The target was a carboxymuconolactone decarboxylase-like domain-containing protein from Bacillota.

Target sequence: MSYIDERKENGEMNKELVKSAPEIMKAFGDLHAEYTKESATTLVEKEMVALGISITIKCIPCMLAHITSFKKAGGTREQLVDVIKTCILMNGGPGTAYGAKALKMYDELD

The site was a helical surface formed mainly by target residues between R7 and A33, together with A65, S69 and K72. The binder, a 65-residue miniprotein, faced it with its first helix and the end of its third. All structures and effects described here came from computation, not from experiment.

Starting binder sequence: SPEEEALRDAKSVHWIDENLVGDDELLEEIEELLEEAEEMVESGKSSDEEFEEAEKEALKVFEKV

This design was the first template, and a mutant became the new template only if it ranked higher.

The first mutant combined R8K, D9S, H14Y and W15Y. Binder R8 lay against target D30, D9 formed a salt bridge with target K26, H14 grazed target K72, and W15 covered target F28, G29 and H32. The mutant ranked lower and was dropped. It could not be placed reliably on the target. Shrinking the broad tryptophan ring may have hurt, but any of the mutations could have contributed.

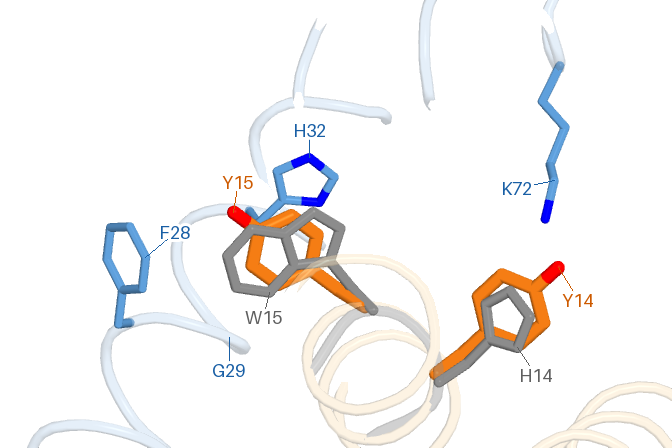
Binder W15Y and H14Y are shown with target F28, G29, H32 and K72, with old side chains gray, new ones orange and target residues blue. Here and below, any dashes link polar atoms that lie close in one sampled model; the discussion ignores those that don't recur across predictions.

D9T, G22L and A58V were tried together. Binder D9 paired with target K26 but also sat near the like-charged target D30, while G22 and A58 made no lasting target contact. Binding was predicted to improve, and this became the template. T9 hydrogen-bonded to target K26, L22 reached target R7 and G11, and V58 stayed off the interface. Binder N19, L20 and V65 gained contacts with target R7, F28 and K15, respectively, while K11 loosened from target A33 and S12 stopped resting on K26. Less repulsion and more buried surface could both have helped.

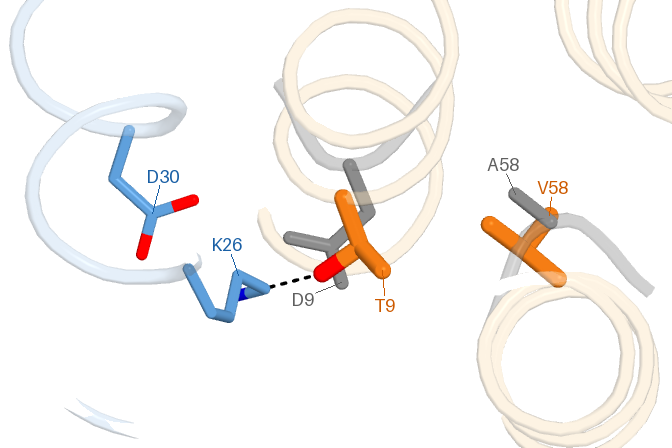
Binder D9T and A58V are shown with target K26 and D30.

K11Y, W15Y and E18Y put tyrosines along the first helix. Binder K11 brushed target A33, W15 lay over target F28, G29 and H32 and hydrogen-bonded to the histidine, and E18 formed a salt bridge with target K72. This mutant ranked far lower, with no dependable binding mode. Losing the charge pair and the tryptophan's fit were plausible, unseparated causes.

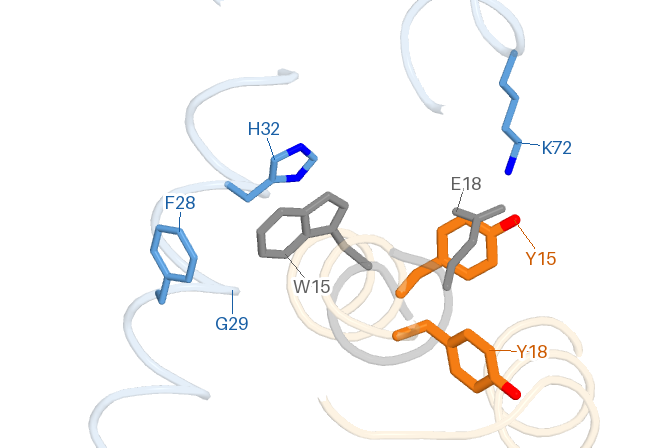
Binder W15Y and E18Y, overlaid on the template's pose, are shown with target F28, G29, H32 and K72.

V21W enlarged a binder valine that rested against target K15. The result was expected to be a much weaker binder. Its position on the target was uncertain, perhaps because the large ring could not fit where valine had.

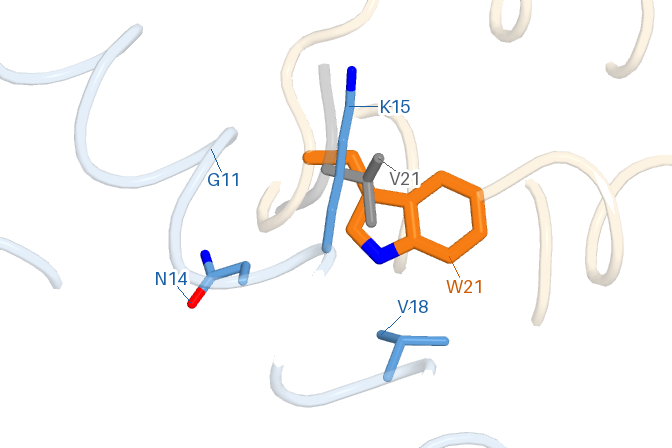
Binder V21W is shown with target G11, N14, K15 and V18.

Another mutant carried R8K, E18F, L20A and F62N. Binder R8 touched target D30, E18 paired with target K72, L20 met target N14 and F28, and F62 lay across target V18, P22 and K26. Together the mutations were predicted to impair binding severely, and no reliable complex emerged. They removed a salt bridge and much hydrophobic surface at once, so none could be singled out.

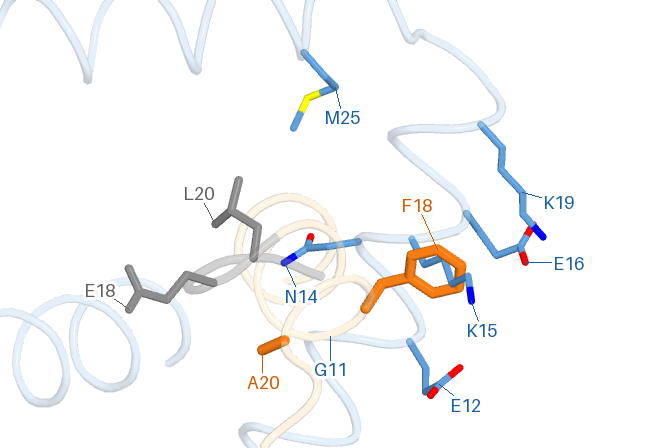
Binder E18F and L20A, overlaid on the template's pose, are shown with target G11, E12, N14, K15, E16, K19 and M25.

V21A trimmed the binder valine beside target K15. It ranked far below the template and could not be positioned with confidence. Alanine probably left too little surface to meet the lysine's hydrocarbon stem.

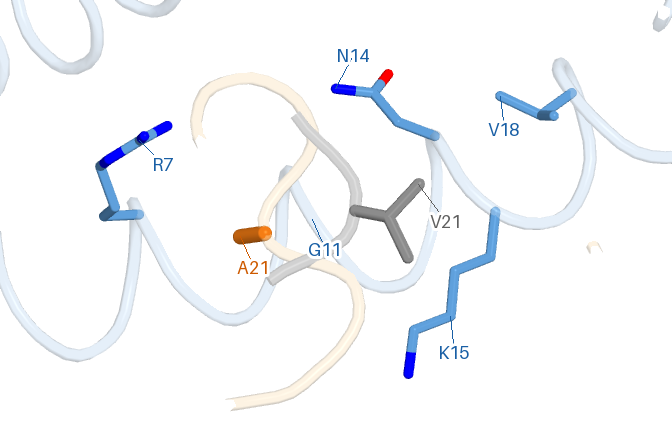
Binder V21A is shown with target R7, G11, N14, K15 and V18.

R8K, K45E, F62Y and E63K came next. Binder R8 touched target D30 and F62 covered target V18, P22 and K26, whereas K45 and E63 had no steady partners on the target. This mutant was expected to be a stronger binder and took over as the template. K8 kept the D30 contact, and E45 and K63 stayed clear of the target. Y62 preserved the ring's contacts and added hydrogen bonding to the backbone of target P22 and K26. Its hydroxyl was the likeliest source of the gain, although it was not tested alone.

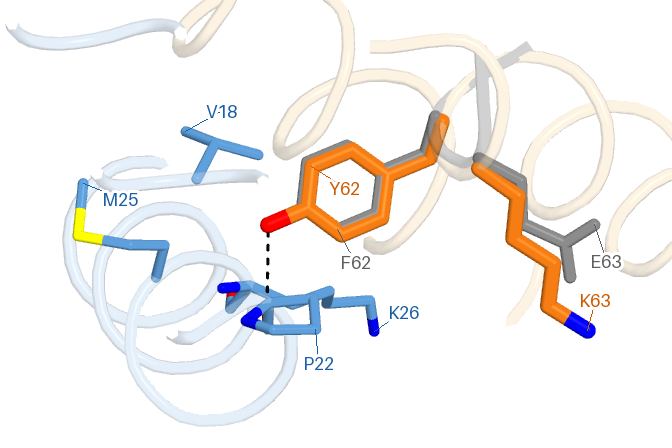
Binder F62Y and E63K are shown with target V18, P22, M25 and K26.

V21L lengthened the binder side chain touching target K15 by one carbon. Predicted binding was greatly impaired, and the placement was again unreliable. Since tryptophan, alanine and leucine had all fared badly, the position seemed to need valine's compact, branched shape as well as its hydrophobicity.

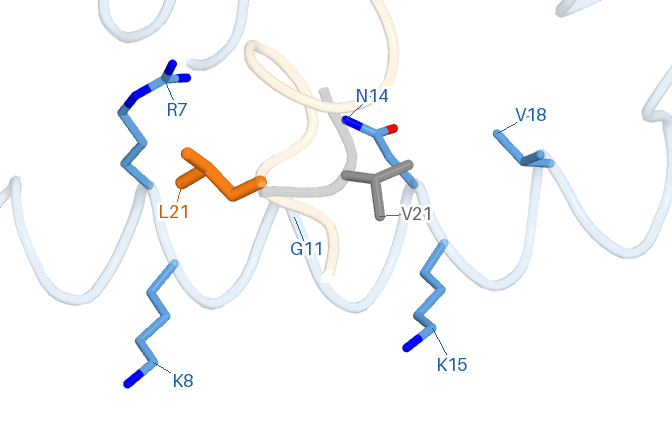
Binder V21L, overlaid on the template's pose, is shown with target R7, K8, G11, N14, K15 and V18.

S12A removed a hydroxyl. Binder S12 sat against target G29 and D30, hydrogen-bonding to the D30 side chain and to the backbone of target K26 and D30. The mutant ranked much lower. A12 still touched G29 and D30, but the hydrogen bonds were gone, which suggested that they accounted for much of the serine's value.

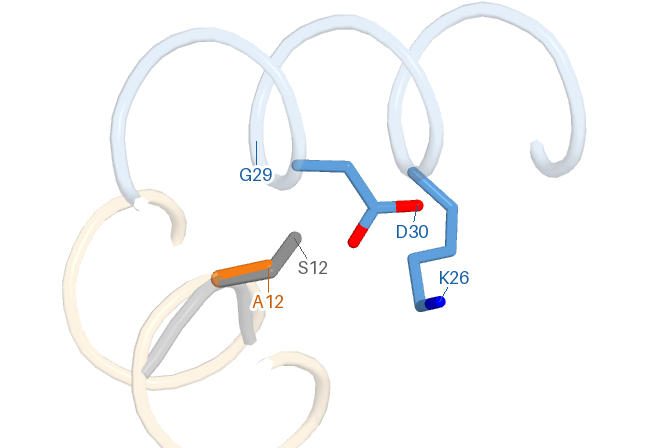
Binder S12A is shown with target K26, G29 and D30.

K8Q, D23N, E55Q and Y62F were then combined. Binder K8 touched target D30, D23 formed a salt bridge with target K15, E55 was off the interface, and Y62 hydrogen-bonded to the target backbone at P22 and K26. A weaker binder was expected. Q8 still met D30, but N23 only skimmed K15. F62 kept target V18 and K26 while losing P22 and the hydrogen bonds, and binder V65 lost target V18. The missing polar interactions probably shared the blame.

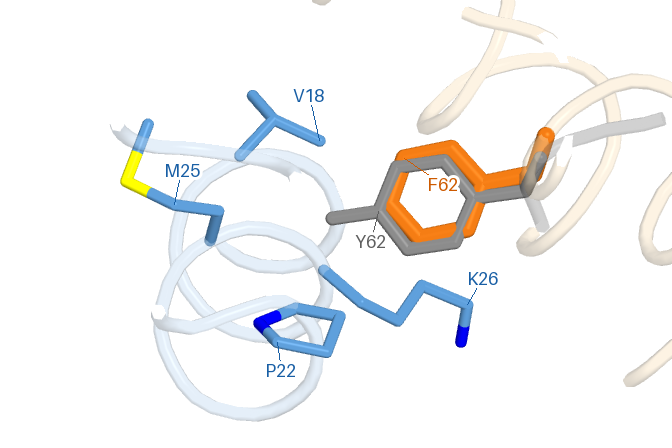
Binder Y62F is shown with target V18, P22, M25 and K26.

Y62I replaced the binder ring spanning target V18, P22 and K26 with a branched aliphatic group. This was predicted to impair binding sharply, leaving no trustworthy arrangement of the two proteins. Isoleucine presumably lacked both the ring's reach and the hydroxyl's hydrogen bonding.

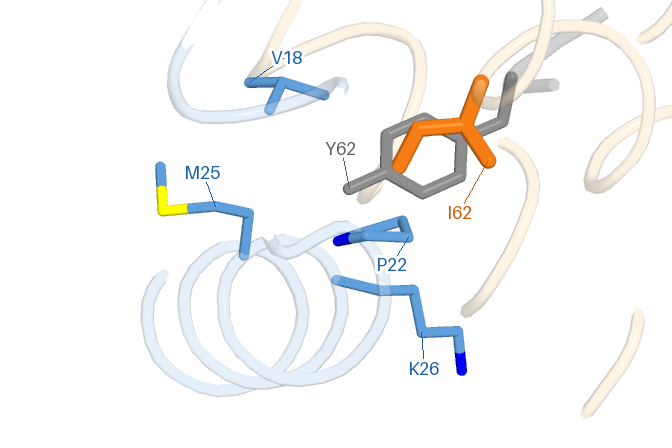
Binder Y62I is shown with target V18, P22, M25 and K26.

L20F altered a binder leucine that touched target N14 and F28 and hydrogen-bonded to N14 through backbone. The ranking fell steeply, and the binding mode was uncertain. A rigid, larger ring may have been unable to settle into the leucine's space.

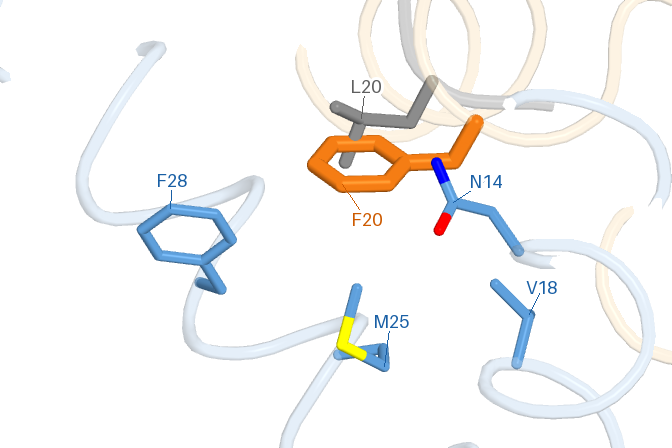
Binder L20F is shown with target N14, V18, M25 and F28.

W15F, L20F and Y62L changed the binder residues centered on target G29 and H32, on N14 and F28, and on P22 and K26, respectively. The mutant ranked far lower and had no convincing placement. L20F had already done this alone, so little could be inferred about its companions.

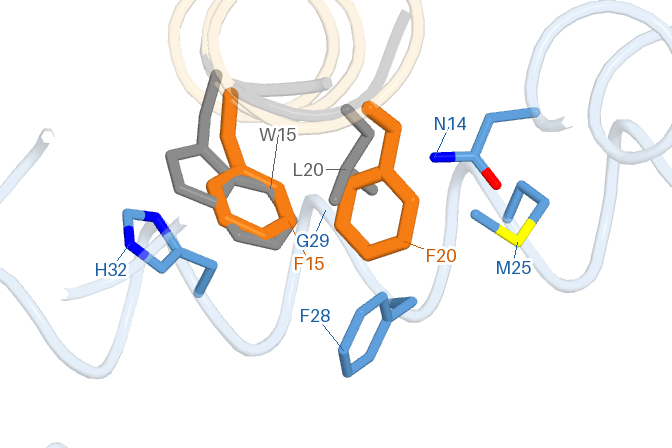
Binder L20F and W15F are shown with target N14, M25, F28, G29 and H32.

K8E reversed the charge of the binder residue touching target D30. The expectation was a far weaker binder. E8 left D30 and formed a salt bridge with target K37, but lay near the like-charged target E34. Repulsion from these acidic neighbors probably outweighed the new pairing.

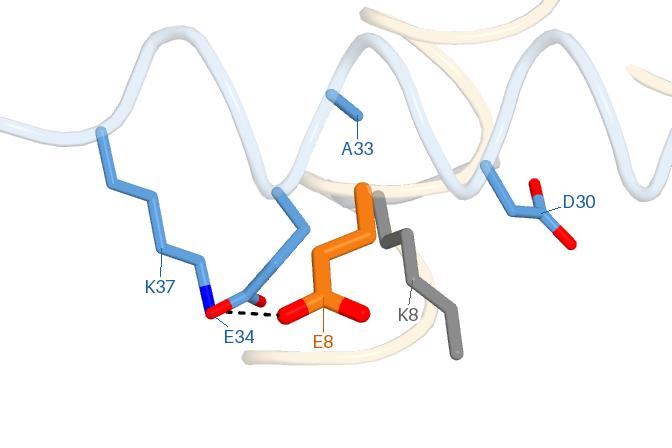
Binder K8E is shown with target D30, A33, E34 and K37.

D17I changed a first-helix binder residue with no lasting target contact. It ranked higher and became the template. I17 made no steady contact either, so the interface did not explain the gain. Isoleucine may have stabilized the binder's own fold.

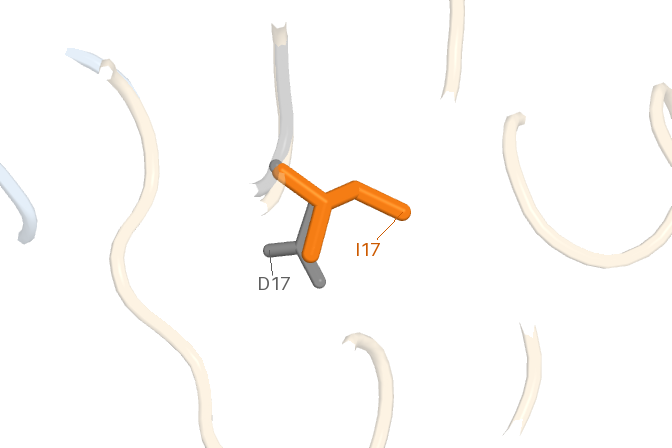
Binder D17I is shown with no target residue close enough to be drawn.

W15F, L22P, Y62L and K64E were applied together. Binder W15 hydrogen-bonded to target H32, L22 touched target R7 and G11, Y62 hydrogen-bonded to the target backbone, and K64 had no steady target partner. Binding was predicted to be much impaired. F15 still covered target F28, G29 and H32 but lost its hydrogen bond, and P22 scarcely reached R7 and G11. L62 lost target P22 and the backbone bonds. New contacts from binder E18 to target R7 and from V21 to target N14 apparently did not compensate.

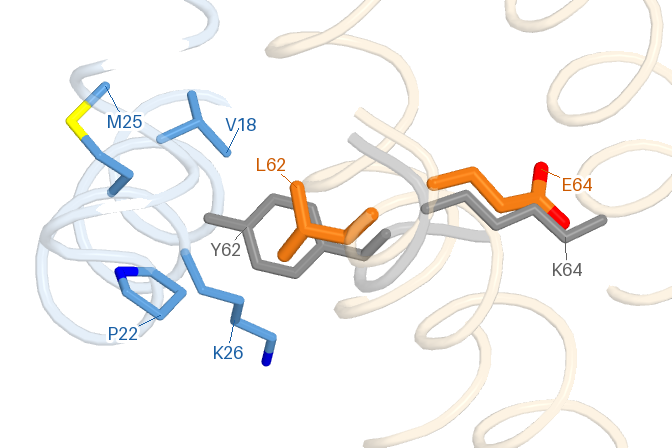
Binder Y62L and K64E are shown with target V18, P22, M25 and K26.

The best design was therefore the D17I template, which also carried R8K, D9T, G22L, K45E, A58V, F62Y and E63K. It ranked far above the starting design, and its interface was predicted with confidence.

Final binder sequence: SPEEEALKTAKSVHWIIENLVLDDELLEEIEELLEEAEEMVESGESSDEEFEEAEKEVLKVYKKV

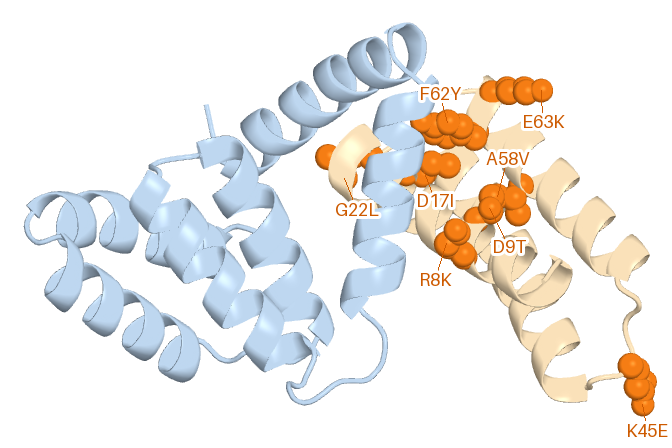
The final complex is shown with the target pale blue, the binder pale orange and side chains that differ from the start as orange spheres.

For this target, the predictions favored closely fitted hydrophobic groups anchored by hydrogen bonds. Single mutations gave the clearest support for binder S12 bonding to target K26 and D30, L20 against target N14 and F28, V21 against target K15, and Y62 across target V18, P22 and K26. They also favored lysine over glutamate at binder position 8, near target D30 and E34.

Combined mutations gave less direct support for binder W15 over target F28, G29 and H32, neutral T9 beside target K26, L22 against target R7 and G11, and acidic E18 and D23 opposite target K72 and K15. The changes to avoid, according to the predictions, were resizing binder V21, enlarging L20, removing the S12 hydroxyl, replacing the Y62 ring with an aliphatic group, and putting negative charge at position 8.